Shaping a nanobody against the helices of FAM136A

The surface covered by this nanobody is a stretch of helices on FAM136A from Anatidae, the duck family, where hydrophobic side chains lie among glutamines and acidic residues. Every structure here is a computer model, and every gain, loss or unchanged result is calculated rather than measured.

The target sequence is MAEEAQGRVQAAVESAVQELERDSIRGMQGAMFRCSARCCENSTASMQQVQQCIERCHAPLAQAQAIVTGELERFQDRLSRCTLHCNDKAKDALEAGGTEARVRAQLDACVAACGDDHLRLIPAMAKKMKDSLAALRQ

The starting nanobody is QVQLVESGGGLVQAGGSLRLSCVVSGSLLYLGNMGWYRQAPGKQRELVAAIGIFNFANYVDSVKGRFTISKDNAKKTVYLQMNSLKPEDTADYFCNLPSKSSERKDVWGQGTQVTVSS

A model of the two together, with the target as the first chain:
């Protein structure tokens, strides 16, 4: 089974998300709070104007979360398509007269290769997300 | 292939507390955006709380300060801690995994009933 490859992919995704939080998201959260504090310094603004100012300060962080979520969904979809292809190949091999034991072994190897191939994509995906978030900071 | 199973509902007196759990199973690599919704009899389903990928939470005004959403990625579980419960909180509570893909629908659990007595 490909459990070891799946576990490595899951751990690598977790590590990438945690690193992105430390390196990019935390700084953006700090900027959001400083932006909000500036909104409160306008003594001539109405209560409503101050709250609207503060709401605008949250937009970059919301955009950052949307970017990361979208990238992770695309990555998960890509991995799913890879494993679906493995299943199709296994069905073809059974119809061609392969034994269940041999076809199962080939299926497991195919799925493990999907995991290993996608594991190699995670550093590039993490860099892409980090660059995209840096662009939001200006 | 992703499934959501809620638990932790029940009957509780007003002022009491409950903790709802939503276990995510299937081939999900990481808990992204997650939400809790509720539906009272004769009413539309409404968002109660949501939590994003970096654990930033938001709440409907009627539950702020009383409810807390959290998640545990290792256990693939999302929680809703409900404190200071009121009879108005009586509803079926549903866990939701939203999808941004046009090819996928949101995933919903079957729900768990919360009843808050006077």
């Amino acid at each position: 089974m490909a459990e070891e490859a799946q576990g490595r992919v899951q751990a690598a995704v977790e590590s990438a998300v945690q690193e992105l939080e430390r390196d990019s998201i935390r700084g953006m959260q700090g900027a959001m709070f400083r932006c909000s504090a500036r909104c409160c310094e306008n003594s001539t603004a109405s209560m409503q104007q101050v709250q609207q100012c503060i709401e605008r300060c949250h937009a970059p962080l919301a955009q950052a979360q949307a970017i990361v979520t979208g990238e992770l969904e695309r990555f998960q979809d890509r991995l799913s398509r890879c494993t679906l292809h493995c299943n199709d190949k296994a069905k073809d091999a059974l119809e061609a007269g392969g034994t269940e034991a041999r076809v199962r072994a080939q299926l497991d190897a195919c799925v493990a290769a999907c995991g290993d191939d996608h594991l190699r994509l995670i550093p590039a995906m993490a860099k892409k997300m980090k660059d995209s978030l840096a662009a939001l900071r200006q | 292939q992703v499934q959501l199973v809620e638990s932790g509902g029940g009957l509780v007196q007003a002022g009491g507390s409950l903790r709802l759990s939503c276990v995510v199973s299937g081939s999900l690599l990481y808990l992204g955006n997650m939400g809790w919704y509720r539906q009272a009899p004769g009413k539309q389903r409404e968002l109660v709380a949501a939590i994003g990928i970096f654990n930033f939470a938001n709440y409907v005004d009627s539950v702020k300060g009383r409810f807390t959403i959290s998640k545990d990625n290792a256990k693939k579980t999302v929680y809703l801690q409900m404190n200071s419960l009121k009879p108005e909180d009586t509803a079926d509570y549903f866990c939701n995994l939203p999808s941004k893909s046009s090819e996928r629908k949101d995933v919903w659990g079957q729900g768990t009933q919360v009843t808050v007595s006077s």

Residues are numbered sequentially along each chain, without an antibody numbering scheme. Each round alters the baseline, the best design so far, and is judged against it.

Round 1 changes the binder's phenylalanine 54 to valine, and the prediction is essentially unchanged. In the baseline, this CDR2 ring lies against the target's Val17, Leu20, Glu21, Ile25 and Val68. The variant docks differently, with valine beside the target's Gln10, Val13, Phe75 and Gln76, so the tie does not show that valine can fill the original site. Phenylalanine stays.

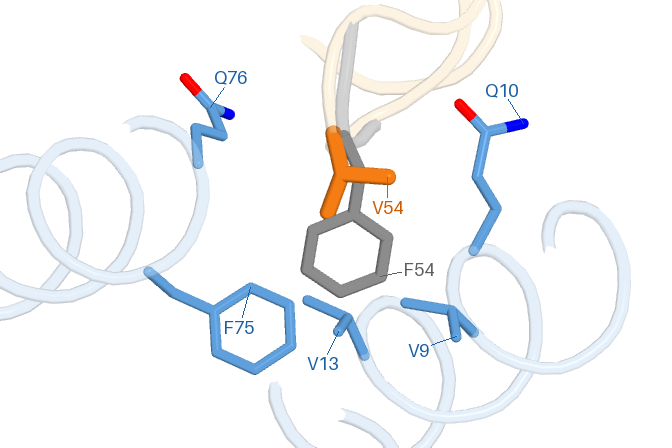
Phenylalanine 54 to valine near target Gln10, Val13, Phe75 and Gln76, with the old binder laid onto the new pose, the old side chain gray, the new one orange and target residues blue. These views use one predicted model apiece and draw its polar contacts as dashes; only those that persist from model to model count as bonds in the text.

Round 2 takes arginine 104 to tyrosine in CDR3 and gives a predicted loss. Arginine forms a salt bridge with the target's Asp77, whereas the variant cannot be placed reliably. Losing that charge pair is the likely cause, and arginine is retained.

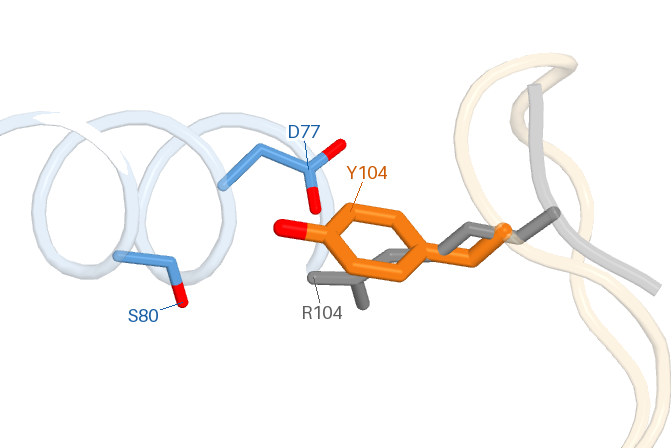
Arginine 104 to tyrosine near target Asp77 and Ser80, overlaid on the baseline pose.

In round 3, serine 101 to glutamate, the modelled interface deteriorates sharply. This CDR3 serine only grazes the target's Glu73 and Asp77. The variant has no dependable pose, perhaps because an added carboxylate is repelled by these acids, and it is discarded.

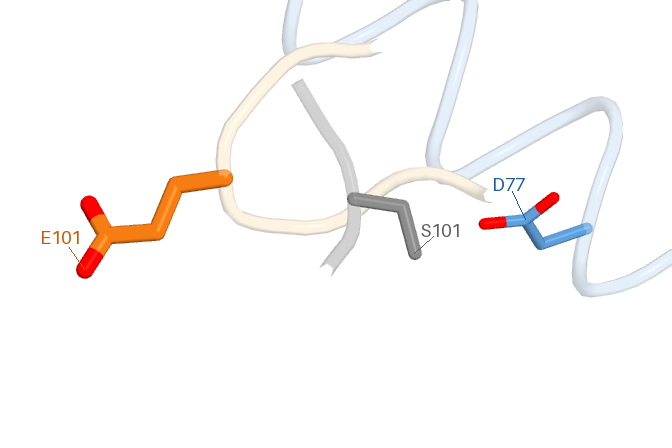
Serine 101 to glutamate near target Asp77, overlaid on the baseline pose.

Round 4 combines leucine 28 to aspartate, asparagine 33 to lysine, serine 101 to arginine and arginine 104 to threonine, for a predicted loss. The set replaces a leucine resting on the target's Gln76, alters two marginal contacts and removes the bridge to its Asp77. Docking becomes uncertain, no single substitution can be blamed, and none is kept.

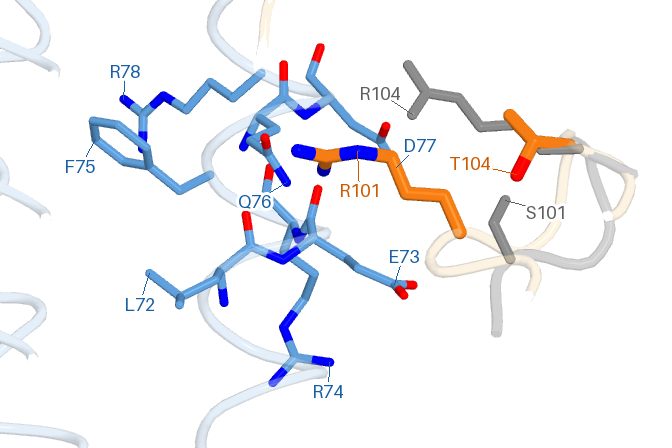
Serine 101 to arginine and arginine 104 to threonine beside target Leu72 through Arg78, overlaid on the baseline pose.

With isoleucine 53 to asparagine in round 5, the modelled interface deteriorates. This CDR2 isoleucine sits against the target's Val68 and Leu72, and its replacement leaves no convincing pose. A polar amide probably suits these hydrocarbon neighbors poorly, and the baseline stands.

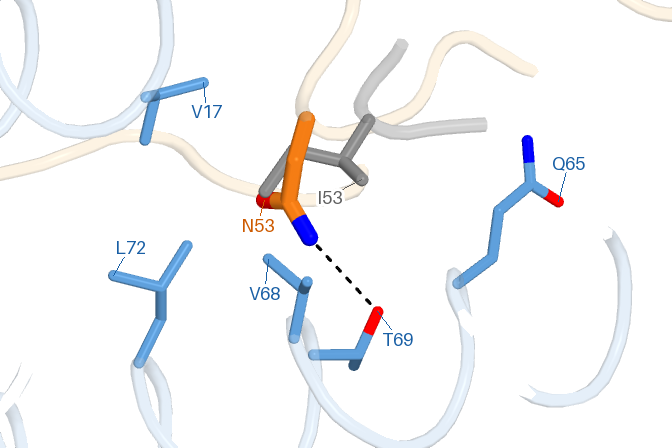
Isoleucine 53 to asparagine among target Val17, Gln65, Val68, Thr69 and Leu72.

Round 6 combines leucine 29 to phenylalanine, tyrosine 30 to phenylalanine, asparagine 55 to tyrosine and phenylalanine 56 to leucine, for a predicted gain. In CDR1, Phe29 keeps most of leucine's contacts, trades the target's Phe75 for Gln6, and adds a backbone hydrogen bond to its Gln10. Phe30 stays on the target's Val13 but exchanges Glu14 and Val17 for Leu72 and Gln76, a shift that may suit a ring without a hydroxyl.

In CDR2, position 55 makes no lasting contact before or after. Leu56 holds the target's Leu61 and reaches Gln65 but gives up Ile25 and Gln29, while the binder's Ile53 loses target Val68. The credit cannot be divided, and all four substitutions enter the baseline.

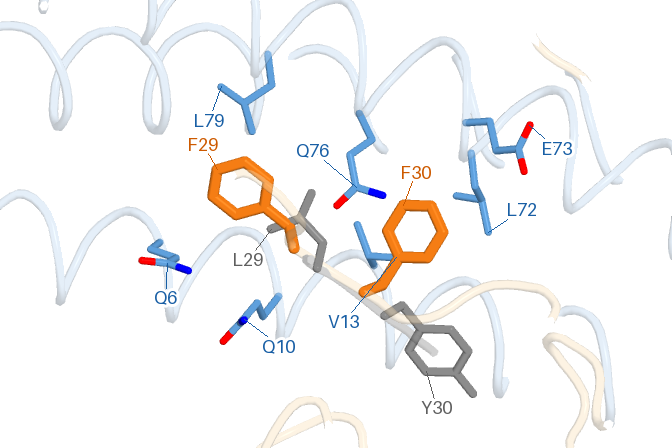
Leucine 29 and tyrosine 30, each changed to phenylalanine, near target Gln6, Gln10, Val13, Leu72, Gln76 and Leu79.

Round 7, serine 27 to leucine, leaves the modelled interface about level. The CDR1 serine brushes the target's Gln76 and Ser80, while leucine settles on its Thr83. The new contact brings no evident benefit, so serine remains.

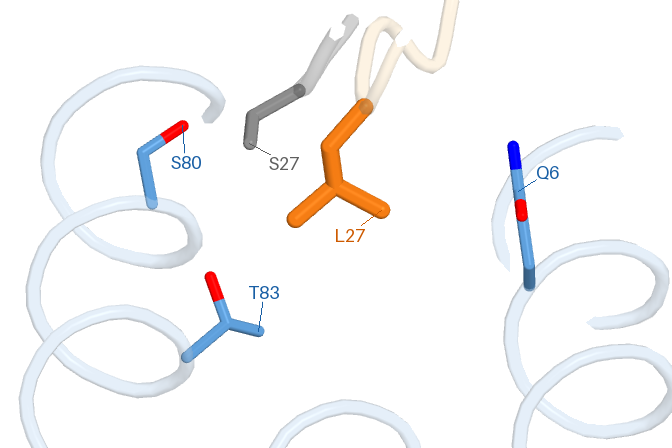
Serine 27 to leucine near target Gln6, Ser80 and Thr83.

Round 8 brings serine 27 to arginine, phenylalanine 29 to glutamine, phenylalanine 54 to aspartate and lysine 100 to arginine. The predicted loss is large, and no reliable pose emerges. Two well-packed rings become polar, and the binder's Asp54 would face a largely hydrophobic patch that also holds target Glu21. Either change could matter, though neither is isolated, and the set is dropped.

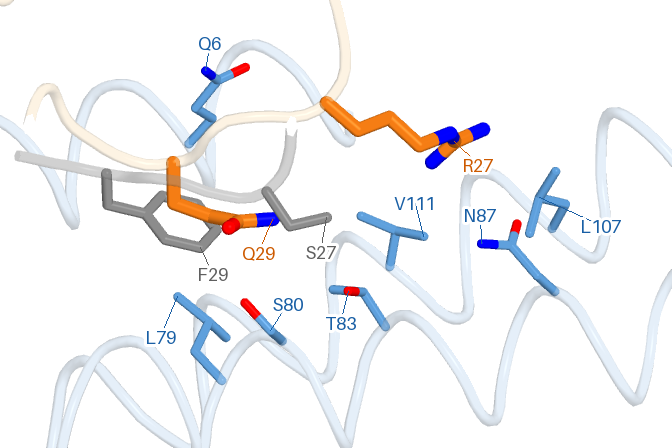
Phenylalanine 29 to glutamine and serine 27 to arginine near target Gln6, Leu79, Thr83 and Val111.

Round 9 returns leucine 56 to phenylalanine, and the modelled interface improves. The ring keeps leucine's contacts with the target's Leu61 and Gln65 and recovers Ile25 and Gln29, apparently spanning a site that leucine only partly covers. The binder's framework Asn73 also gains a backbone hydrogen bond to target Gln10. This design becomes the baseline, and it suggests that round 6 gained despite its leucine.

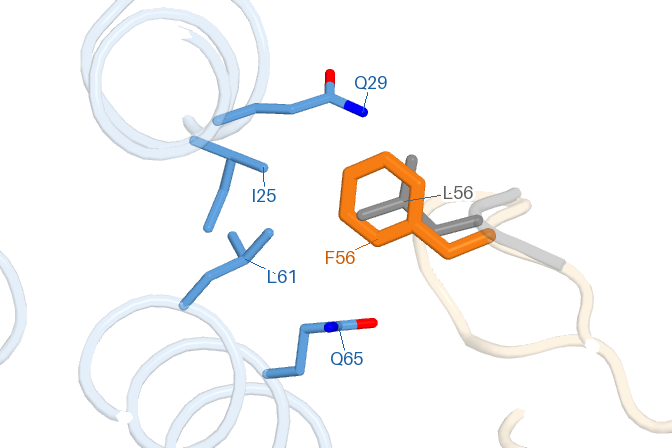
Leucine 56 to phenylalanine among target Ile25, Gln29, Leu61 and Gln65.

Round 10 joins phenylalanine 29 to asparagine, proline 98 to tyrosine, lysine 100 to leucine and arginine 104 to tyrosine, producing a steep predicted loss. It removes a ring lying on the target's Gln6, Gln76 and Leu79, alters two CDR3 residues in light contact with its Glu73, and sacrifices the bridge to its Asp77. The variant lacks a trustworthy pose and is set aside. Only the last substitution has been tried alone, so the others' shares are unknown.

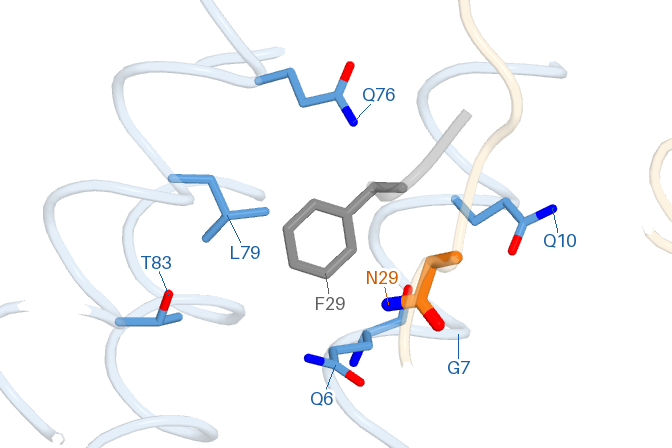
Phenylalanine 29 to asparagine near target Gln6, Gln10, Gln76 and Leu79.

In round 11, phenylalanine 54 to glutamine, the modelled interface deteriorates severely. The ring covers the same target patch as in round 1, plus Gln65, and with glutamine the docking is unresolved. Since valine is tolerated in another pose, polarity may matter more here than size alone. The ring stays.

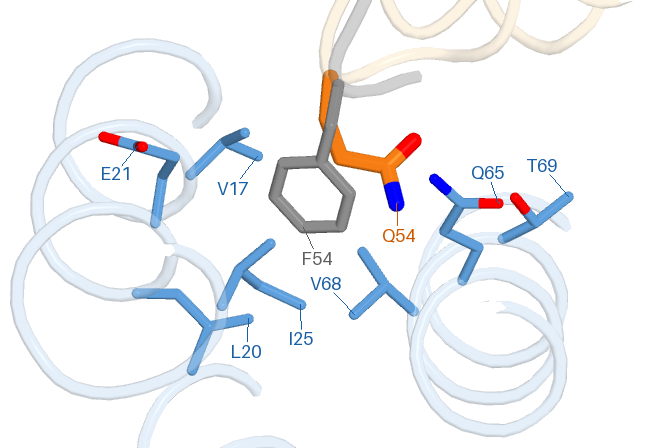
Phenylalanine 54 to glutamine among target Val17, Leu20, Glu21, Ile25 and Val68.

Round 12 makes asparagine 33 to leucine, phenylalanine 54 to leucine, phenylalanine 56 to tyrosine and arginine 104 to glutamine, with a large predicted loss. Both CDR2 rings around the target's Ile25 change, and the charge facing its Asp77 disappears. With no secure pose, even the conservative substitutions cannot be judged separately. The baseline is unchanged.

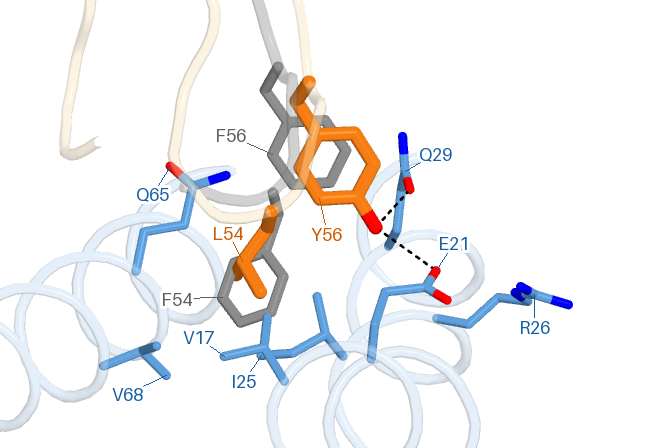
Phenylalanine 54 to leucine and phenylalanine 56 to tyrosine near target Val17, Ile25, Gln29, Gln65 and Val68.

A predicted gain follows glycine 32 to tyrosine in round 13. Glycine has no persistent contact, whereas tyrosine lies across the target's Thr69, Leu72, Glu73 and Gln76, plausibly filling vacant space along that helix. Nearby, CDR1 rearranges. Leu28 shifts its packing from the target's Gln76 to Ala5 and Gln6 and takes over a backbone hydrogen bond to Gln76 from the binder's Phe29, which also stops packing against target Gln6. Tyrosine joins the baseline.

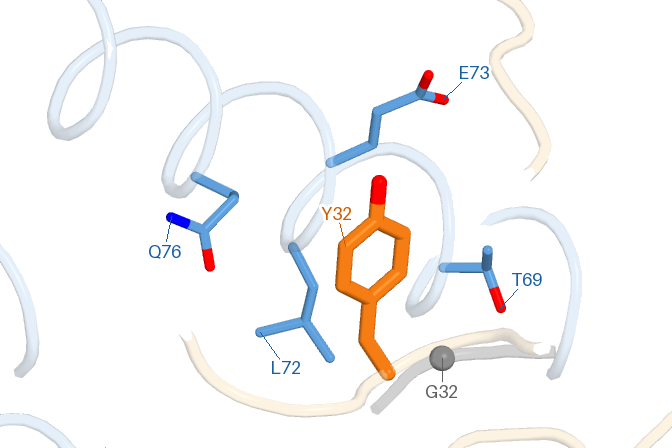
Glycine 32 to tyrosine against target Thr69, Leu72, Glu73 and Gln76.

Round 14, lysine 100 to proline, carries a heavy predicted loss. Lysine's backbone hydrogen bonds to the target's Glu73, while proline merely rests on its Asp77. The binder also loses the contacts of Arg104 with target Glu73, Leu28 with Ala5, and Asn33 with Thr69. Proline lacks an amide hydrogen and restricts the backbone, which may unsettle the loop. Lysine is kept.

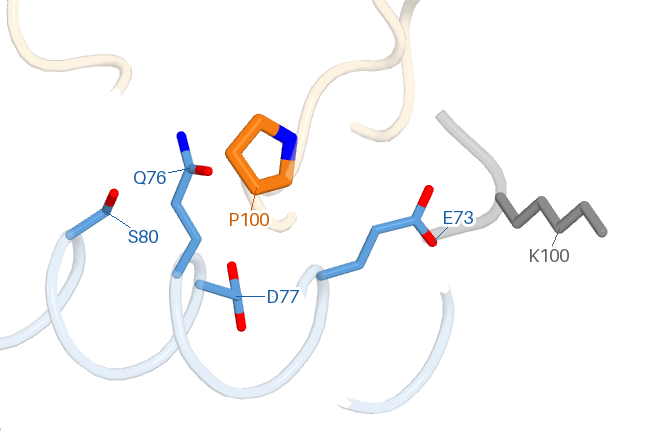
Lysine 100 to proline near target Glu73, Gln76, Asp77 and Ser80, with the old binder laid onto the new pose.

After asparagine 33 to glycine in round 15, the modelled interface deteriorates. The contact with target Thr69 vanishes, and the binder's Leu28 leaves target Ala5 and Gln6 for Gln76. New contacts from the binder's Ser27 and Phe29 do not compensate. Asparagine may help hold CDR1 in place, and it stays.

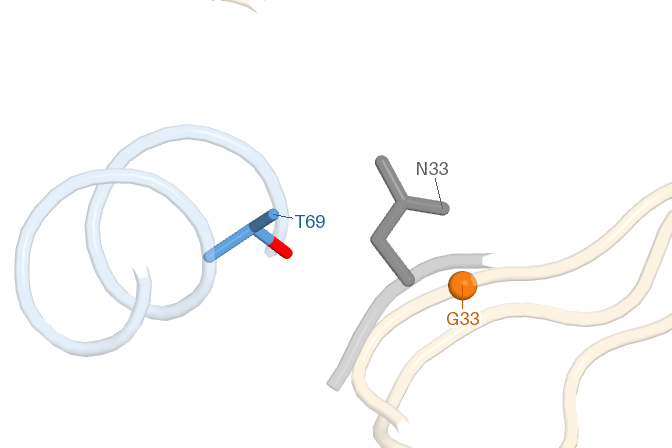
Asparagine 33 to glycine beside target Thr69.

The best design is therefore that of round 13, with a confidently modelled interface and a large predicted gain over the start. It carries leucine 29 to phenylalanine, tyrosine 30 to phenylalanine, glycine 32 to tyrosine and asparagine 55 to tyrosine.

Its sequence is QVQLVESGGGLVQAGGSLRLSCVVSGSLFFLYNMGWYRQAPGKQRELVAAIGIFYFANYVDSVKGRFTISKDNAKKTVYLQMNSLKPEDTADYFCNLPSKSSERKDVWGQGTQVTVSS

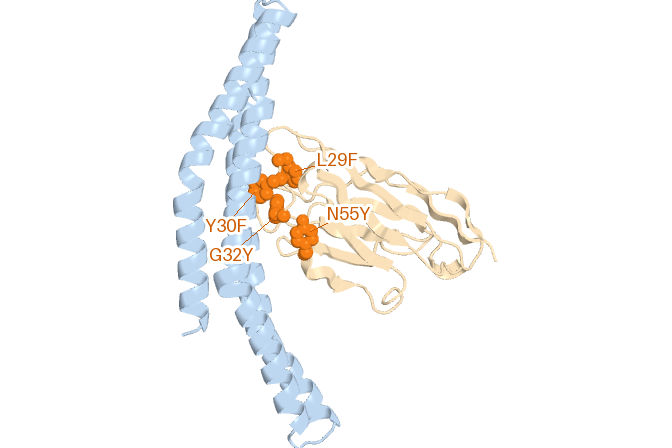
The final complex, with the target pale blue, the binder pale orange and side chains that differ from the start as orange spheres.

For this target, the predictions favor broad hydrophobic packing bordered by charge pairs. In CDR2, they favor isoleucine at 53 against the target's Val17 and Leu72, and phenylalanines at 54 and 56 on either side of its Ile25. In CDR1, Tyr32 covers the helix around target Leu72, Asn33 rests on target Thr69, and Leu28 reaches from target Ala5 to Leu79 and Val111. The phenylalanines at binder positions 29 and 30 meet target Gln76, though their benefit is seen only as part of a group. In CDR3, the models favor arginine at 104 facing the target's Glu73 and Asp77, and a backbone at 100 able to hydrogen bond to that glutamate. They disfavor polar replacements at binder positions 53 and 54, glycine at 33, proline at 100, an acid at 101 and loss of the positive charge at 104.